The target here was a DUF1330 domain-containing protein from Sphingomonadaceae, and the shown sequence may be only one domain of it. The binder was a nanobody, a single antibody domain that recognizes its target mainly through three loops, CDR1 to CDR3. Everything below, poses and rankings alike, is a structure prediction model's opinion of the interface; nothing was measured at the bench.

Target sequence: MPAYMIFTREGPVRDQAAMHAYSAMNRAQAGRFVADYGLKPLAVYGALDTLEGEAPDGIIILQFPDAAQARAWYDSPEYQEAKALRQKAQPIVPCWSRDYKP

Starting nanobody: QVQLQESGGGLVQAGGSLRLSCAASGSIFFNYGIGWYRQAPGKEREFVAGIGRDGRTKYADSVKGRFTISRDNAKNTVYLQMNSLKPEDTAVYYCAVMLFNFDGEIPGDPDDWTYWGQGTQVTVSS

Here is the predicted structure of the unmutated complex.
């Protein structure tokens, strides 16, 4: 059952150097994240058309084969190292969701 | 995993043109940054051109004004139109994919690119 990691950026990038470093760390690890956790990027700061309320500054949606893989990726040493840079660079609220069973 | 297939290489006379194609497998091609690198014998792999997920492009100074990168998201394909070719453009040309382009930048370092094609030979004769 697929799980989704959703990152919502709630303001502008605060630290461009940290943002570039975060992006570079994720680029370096992208192949491993796909191979080891089944990570599949569905949206990475694509164009937004806000229908109601305030628009976020950006949205990232990552798909995983299941919730266990999503958690394992998030908790991985490689992603946790990058996380500090993400938190320094931008005001982002991560959460994850999964489809429920019928 | 993304798989890349280059095509369009060959032998051409100086001043001529070629168009390289790179077809990528993957359900969300538009989220990728795509680039072209080249490598002549005995030299390091050199950045040629790149196109980001938002359509932003970057070119090496040696090809500006002669080469044009473009993408067709419906076909999962990136093109490199190479005009006014010179013998110095002779190399194996590789396409590469960058899965995460969070900052919108097009890096020149080969280590920032996740998947690589097998390459296509371009030979420019005088």
């Amino acid at each position: 059952m697929p799980a989704y990691m959703i990152f919502t950026r709630e303001g502008p990038v605060r630290d461009q150097a940290a943002m570039h470093a975060y992006s570079a760390m994720n680029r370096a690890q992208a192949g491993r994240f796909v191979a080891d956790y089944g990570l599949k990027p569905l949206a990475v700061y694509g164009a937004l058309d806000t229908l109601e309320g305030e628009a976020p500054d950006g949205i990232i949606i990552l798909q995983f084969p299941d919730a266990a893989q999503a958690r394992a990726w998030y908790d991985s040493p490689e992603y946790q190292e990058a996380k500090a840079l993400r938190q320094k660079a931008q005001p982002i609220v991560p959460c994850w969701s999964r489809d429920y069973k019928p | 995993q993304v798989q890349l297939q280059e095509s369009g290489g060959g032998l051409v006379q100086a001043g001529g043109s070629l168009r390289l194609s790179c077809a990528a497998s993957g359900s969300i091609f538009f989220n990728y940054g795509i680039g072209w690198y080249r490598q002549a014998p005995g030299k390091e792999r050199e950045f040629v051109a790149g196109i980001g997920r938002d359509g932003r492009t970057k070119y090496a100074d040696s090809v500006k004004g002669r080469f044009t990168i473009s993408r067709d998201n419906a076909k999962n394909t990136v093109y490199l139109q190479m005009n006014s070719l010179k013998p110095e453009d002779t190399a194996v040309y590789y396409c590469a994919v960058m899965l995460f382009n969070f900052d919108g930048e097009i890096p020149g370092d080969p280590d920032d690119w996740t998947y690589w094609g097998q390459g296509t030979q371009v030979t420019v004769s005088s």

Residues are numbered sequentially along each chain, not by an antibody scheme. In its modelled pose, the nanobody sat against a target helix running from about Met19 to Val34 and the neighboring strand around Lys40 to Val44. CDR3 did most of the work. Its Phe100 filled a greasy pocket lined by the target's Ala30, Phe33, Leu39 and Pro41, while Phe102 lay against Tyr22, Val44 and Ile60. Binder Asp103 and Asp112 both formed salt bridges with the target's Arg27. From CDR1 and CDR2, Asn31 and Arg53 hydrogen-bonded to the backbone of the strand and the loop after it.

The first step was Tyr32→Asn in CDR1, where the tyrosine had no steady contact with the target. In this variant, recognition of the target was predicted to be about equal to that of the starting design, which remained the current lead. Asn32 only grazed Val44. Elsewhere the Asp112 salt bridge with Arg27 disappeared and Phe102 picked up Tyr45. A near-neutral result fits a side chain that had little to lose.

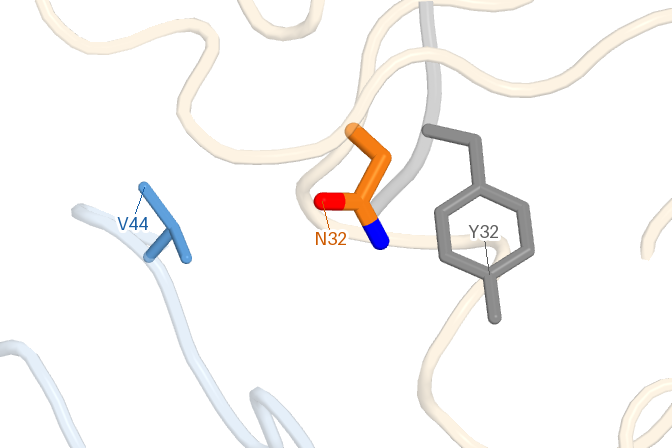
Close-up of Tyr32→Asn near target Val44, with the old side chain in gray, the new one in orange and the target in blue. Here and below, any dashes link polar atoms that lie close in one sampled model; a bond that most other predictions lack is treated as absent in the text.

Next came Phe30→His, also in CDR1, replacing a phenylalanine that brushed Leu42. Regarding the target, the variant was predicted to be about as good a binder as the current lead, which stayed unchanged. His30 made no steady contact, and the phenylalanine's light touch had probably contributed little.

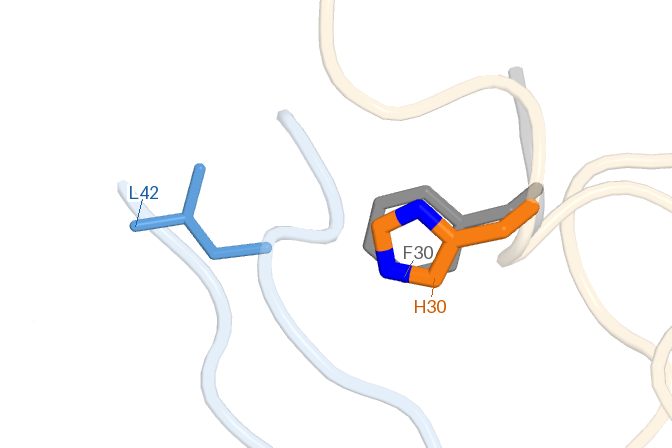
Close-up of Phe30→His, with target Leu42 drawn.

The mutation Phe100→Arg went to the center of CDR3, where the phenylalanine nestled among Asn26, Arg27, Ala30, Phe33, Leu39 and Pro41. Honestly, the mutant looked like a big step backward in the predictions, so the lead stood. The model could not place this variant reliably, so its contacts are unknown. A likely reason is that a charged side chain is poorly suited to a greasy pocket.

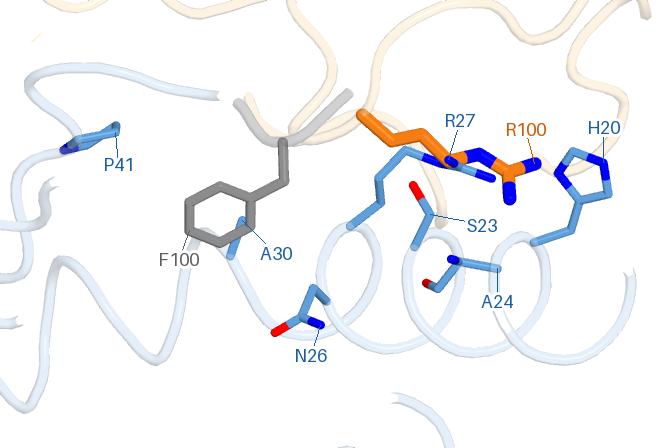
Phe100→Arg laid onto the earlier design's pose, with target His20, Ser23, Ala24, Asn26, Arg27, Ala30 and Pro41 drawn.

In CDR2, Arg53→Ser replaced an arginine that hydrogen-bonded to the backbone of Val44 and Tyr45 and lay against Tyr45. It was through this mutation that the binder was modified, and its predicted affinity held roughly steady; the lead did not change. Ser53 lost all steady contact, while Ile28 gained Lys40. The arginine's visible contacts apparently counted for little in the prediction.

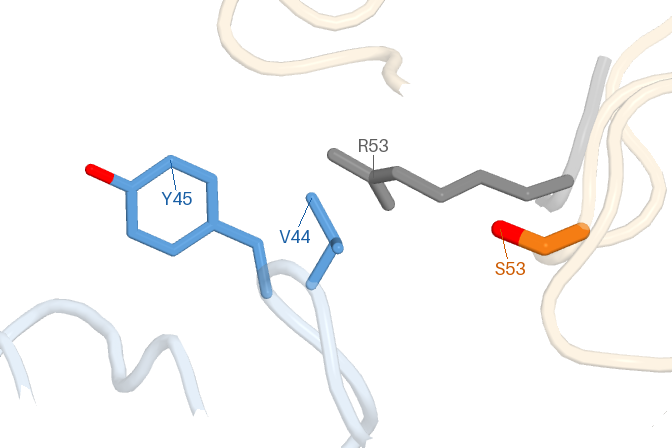
Close-up of Arg53→Ser, with target Val44 and Tyr45 drawn.

Asp103→Thr came next. The aspartate hydrogen-bonded to His20 and Ser23 and formed a salt bridge with Arg27. The thing to know about this mutation is that it weakened the predicted interaction with the target, and the lead was kept. No trustworthy pose emerged, but threonine carries no charge and cannot replace that salt bridge, which may be the reason.

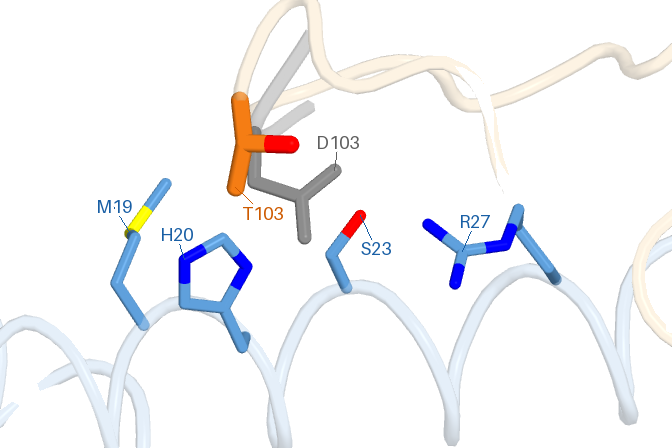
Close-up of Asp103→Thr, with target Met19, His20, Ser23 and Arg27 drawn.

The following step, Asp112→Gln, touched the other acid facing Arg27, near the end of CDR3. Here's what it did to this binder: it raised predicted affinity by a large margin, and the Gln112 variant became the current lead. Gln112 hydrogen-bonded to both Arg27 and the backbone of Ala24, and lay against both residues. The neutral amide gave up a salt bridge but gained a partner, which may explain the improvement.

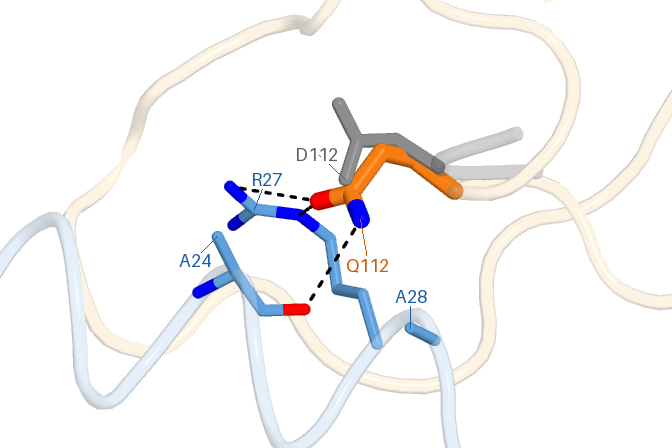
Close-up of Asp112→Gln, with target Ala24, Arg27 and Ala28 drawn.

With Gln112 in place, Phe100→Leu returned to the greasy pocket, still occupied by the phenylalanine. In this variant, recognition of the target was predicted to be improved over the current lead, so Leu100 was carried forward alongside Gln112. Leu100 kept Asn26, Ala30, Phe33 and Leu39 but let go of Arg27 and Pro41. Nearby, Leu99 moved from Ala30 to Pro41, and Asn101 reached Arg27. The smaller side chain may simply fit the pocket better, though the contacts alone don't prove it.

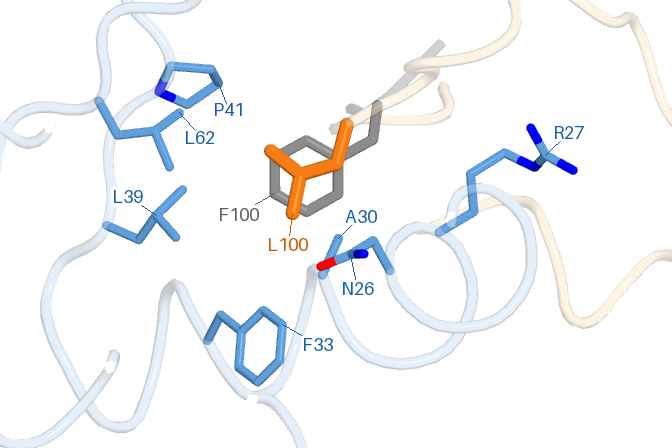
Close-up of Phe100→Leu, with target Asn26, Arg27, Ala30, Phe33, Leu39, Pro41 and Leu62 drawn.

Pro107→Lys altered a CDR3 proline resting against Arg27. Regarding the target, the variant was predicted to be a much worse binder than the current lead, and it was dropped. The model offered no dependable pose. Lysine lacks proline's backbone rigidity, and that loss may have disturbed the loop.

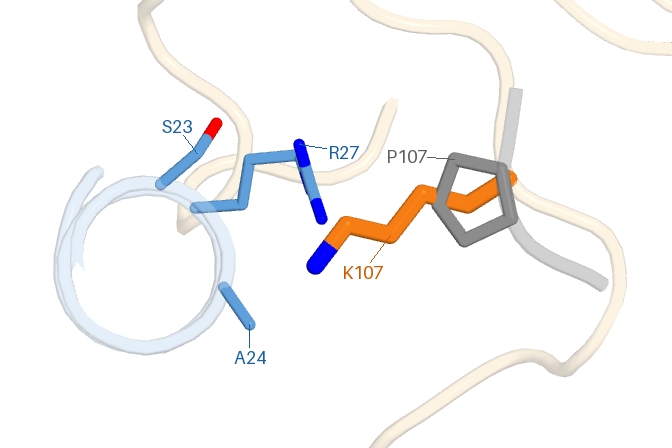
Pro107→Lys laid onto the earlier design's pose, with target Ser23, Ala24 and Arg27 drawn.

Asn31→Tyr moved to CDR1, where the asparagine hydrogen-bonded to the backbone of Pro41 and Leu42 and touched Ala43. Honestly, the mutant looked like a step backward in the predictions, and the lead stayed put. Tyr31 kept the hydrogen bond to Leu42's backbone and covered Leu42 and Ala43, but lost the one to Pro41. Asn101 also left Arg27, and Gln112 lost its hydrogen bond to Ala24. The added bulk may have upset a close fit.

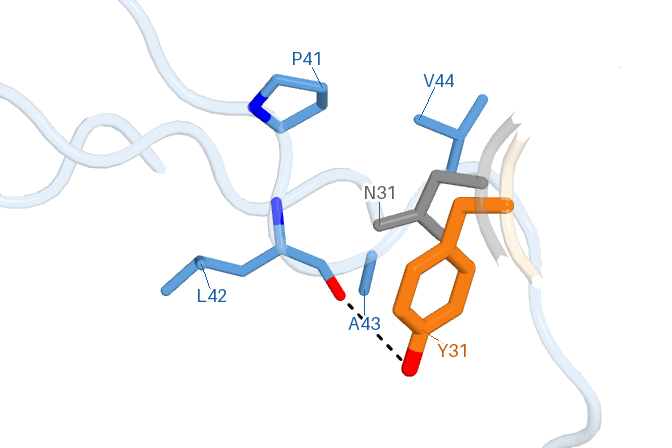
Close-up of Asn31→Tyr, with target Pro41, Leu42, Ala43 and Val44 drawn.

Pro107→Ile put a greasy, branched side chain where the proline met Arg27. It was through this mutation that the binder was modified, and its predicted affinity fell sharply, leaving the lead as it was. Again there was no pose to rely on. Isoleucine is uncharged, so the shared loss of proline's rigidity is a better suspect than charge.

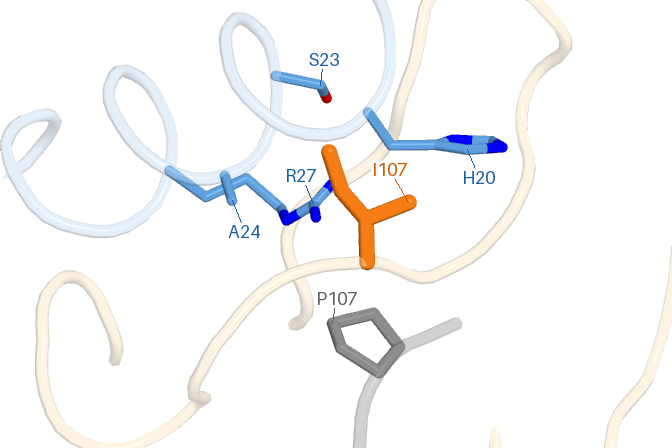
Pro107→Ile laid onto the earlier design's pose, with target His20, Ser23, Ala24 and Arg27 drawn.

Asn31→Ile revisited the asparagine bound to the backbone of Pro41 and Leu42. The thing to know about this mutation is that it weakened the predicted interaction with the target; the lead was retained. Ile31 had no steady contact, and Arg53 lost its hold on Val44, although Phe30 gained Pro41. Isoleucine's side chain cannot hydrogen-bond, which probably contributed.

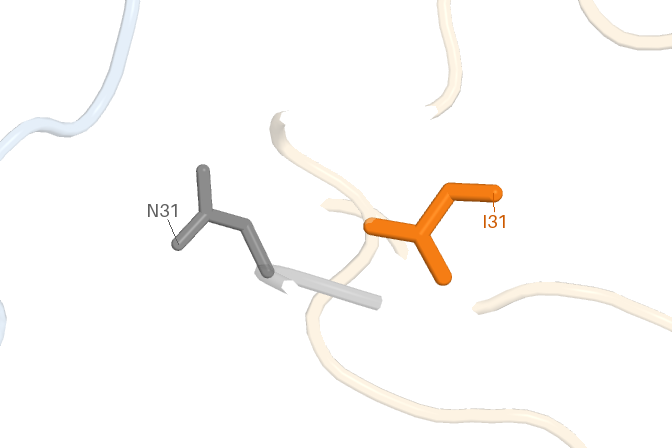
Close-up of Asn31→Ile, with the old binder laid onto the new pose and no target residue close enough to be drawn.

Leu99→Arg replaced a CDR3 leucine resting on Pro41. Here's what it did to this binder: it lowered predicted affinity by a wide margin, so the lead went unchanged. The pose was too uncertain to read. Arginine is longer and charged, probably a poor substitute for a leucine in a greasy contact.

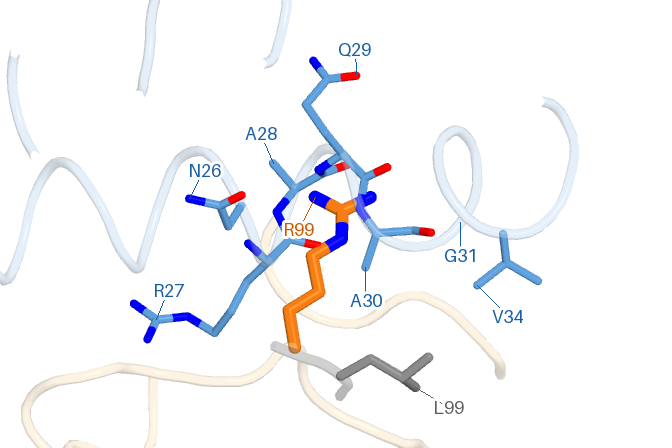
Leu99→Arg laid onto the earlier design's pose, with target Asn26, Arg27, Ala28, Gln29, Ala30, Gly31 and Val34 drawn.

Asn101→Asp changed a residue that hydrogen-bonded to Arg27 and lay against it. In this variant, recognition of the target was predicted to be poorer than in the current lead, which was kept. One might expect an acid to suit Arg27, yet Asp101 left it and only skimmed Val44. Phe102 also lost its backbone hydrogen bond to Ser23. The contacts show what went missing, but not why the acid moved away.

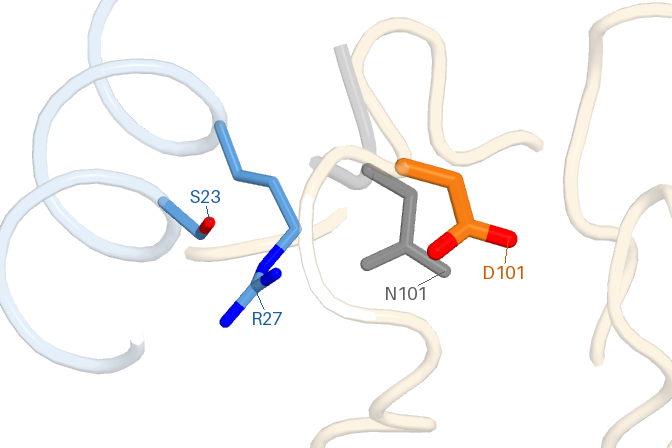
Close-up of Asn101→Asp, with target Ser23 and Arg27 drawn.

Pro107→Trp tried a large aromatic ring at the proline beside Arg27. Regarding the target, the variant was predicted to be a far worse binder than the current lead, which held its place. The model reached no firm placement. Tryptophan, too, lacks proline's rigidity, the likeliest common thread here.

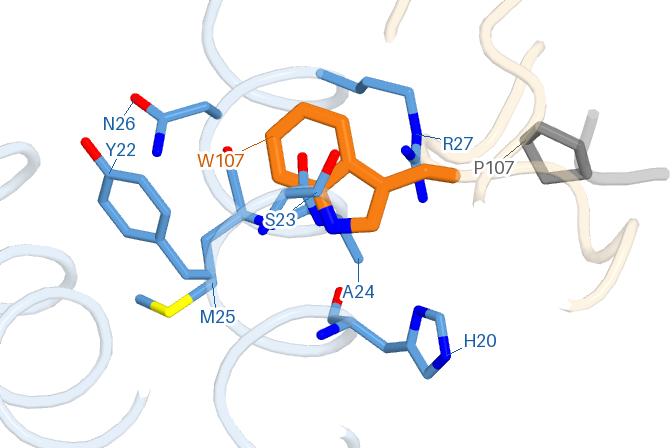
Pro107→Trp laid onto the earlier design's pose, with target His20, Tyr22, Ser23, Ala24, Met25, Asn26 and Arg27 drawn.

Leu100→Tyr put an aromatic side chain back into the pocket, where the leucine touched Asn26, Ala30, Phe33 and Leu39. Honestly, the mutant looked like a step backward in the predictions, and Leu100 stayed. Tyr100 exchanged Phe33 for Pro41, while Asn31 lost its hydrogen bond to Pro41's backbone. Tyrosine's extra size and polar hydroxyl may sit less comfortably in this pocket.

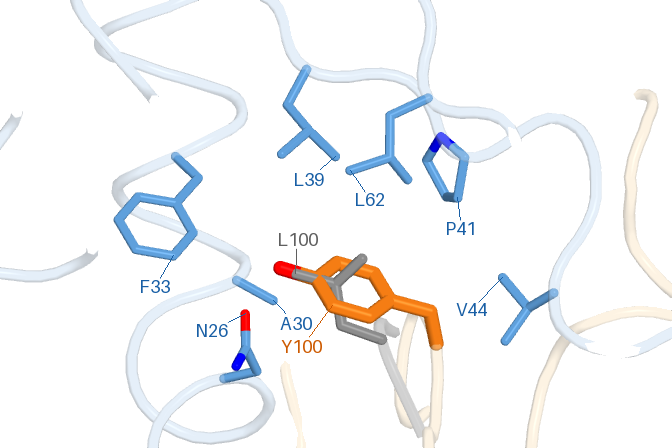
Close-up of Leu100→Tyr, with target Asn26, Ala30, Phe33, Leu39, Pro41, Val44 and Leu62 drawn.

Met98→Glu replaced a methionine lying against Arg27. It was through this mutation that the binder was modified, and its predicted affinity fell; the lead did not move. Glu98 scarcely met Arg27 despite its opposite charge, and Asn101 lost its contacts there. Giving up the methionine's greasy cover may have cost more than the charge returned.

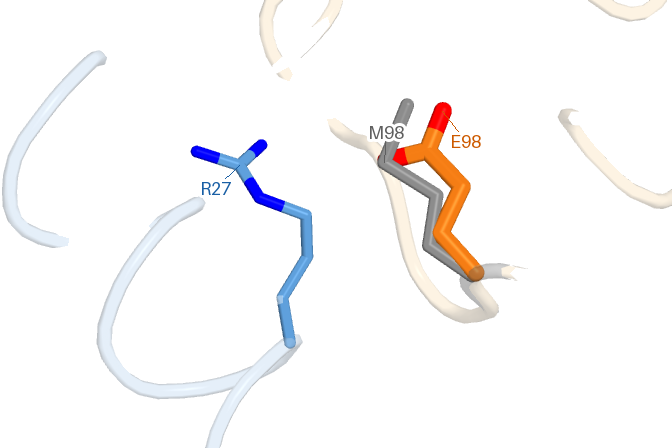
Close-up of Met98→Glu, with target Arg27 drawn.

Phe102→Gly removed the aromatic side chain set against Tyr22, Asn26, Val44 and Ile60. The thing to know about this mutation is that it greatly weakened the predicted interaction with the target, so the lead remained. Gly102 made only glancing contacts, and both Asp103 and Gln112 lost hydrogen bonds. Glycine has no side chain to fill the space, a likely cause.

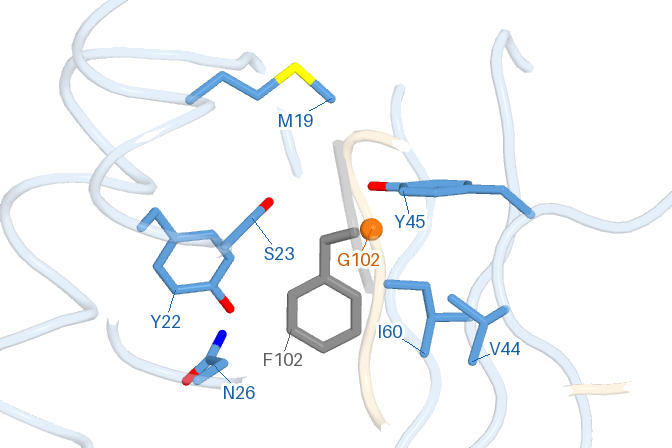
Close-up of Phe102→Gly, with target Met19, Tyr22, Ser23, Asn26, Val44, Tyr45 and Ile60 drawn.

Pro107→Leu brought one more greasy side chain to the proline's position against Arg27. Here's what it did to this binder: it lowered predicted affinity severely, and the lead was unchanged. No pose could be trusted. Leucine, like the other replacements here, lacks proline's rigidity.

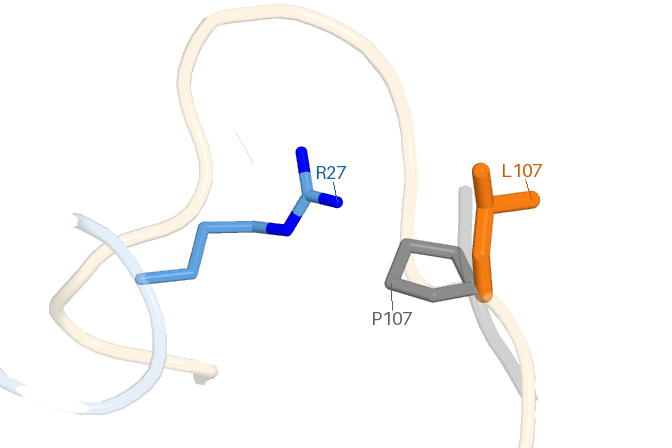
Pro107→Leu laid onto the earlier design's pose, with target Arg27 drawn.

The best design overall was therefore the starting nanobody with Phe100→Leu/Asp112→Gln, predicted to be a far better binder than the start.

Final nanobody: QVQLQESGGGLVQAGGSLRLSCAASGSIFFNYGIGWYRQAPGKEREFVAGIGRDGRTKYADSVKGRFTISRDNAKNTVYLQMNSLKPEDTAVYYCAVMLLNFDGEIPGDPDQWTYWGQGTQVTVSS

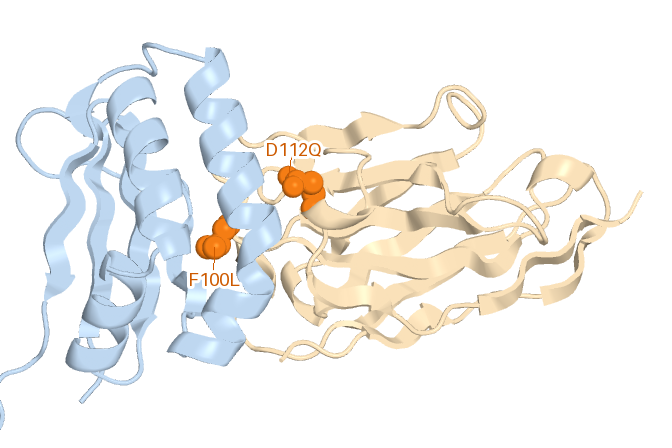
The whole final complex, with the target in pale blue, the binder in pale orange and the side chains that differ from the start as orange spheres.

What does this target want from a binder? The predictions favor a CDR3 that pairs greasy contacts with precise polar ones around Arg27. At position 100, a compact greasy leucine did better than phenylalanine or tyrosine, and arginine fared very badly when it replaced the phenylalanine. Position 102 needs a side chain with substance; phenylalanine served well, but only glycine was tested against it. Leucine at 99 and methionine at 98 were preferred to the charged residues tried there.

Arg27 is not a call for acids everywhere. The predictions favor an acid at 103, but neutral amides at 101 and 112, where glutamine also reached Ala24's backbone. Asparagine at 31 suits the strand's backbone better than tyrosine or isoleucine did. Proline at 107 looks hard to replace: charged, aliphatic and aromatic substitutes all did far worse, with rigidity the probable but unproven reason. Positions 30, 32 and 53 tolerated their single changes, though only in the starting design, so they look like the freer places to vary.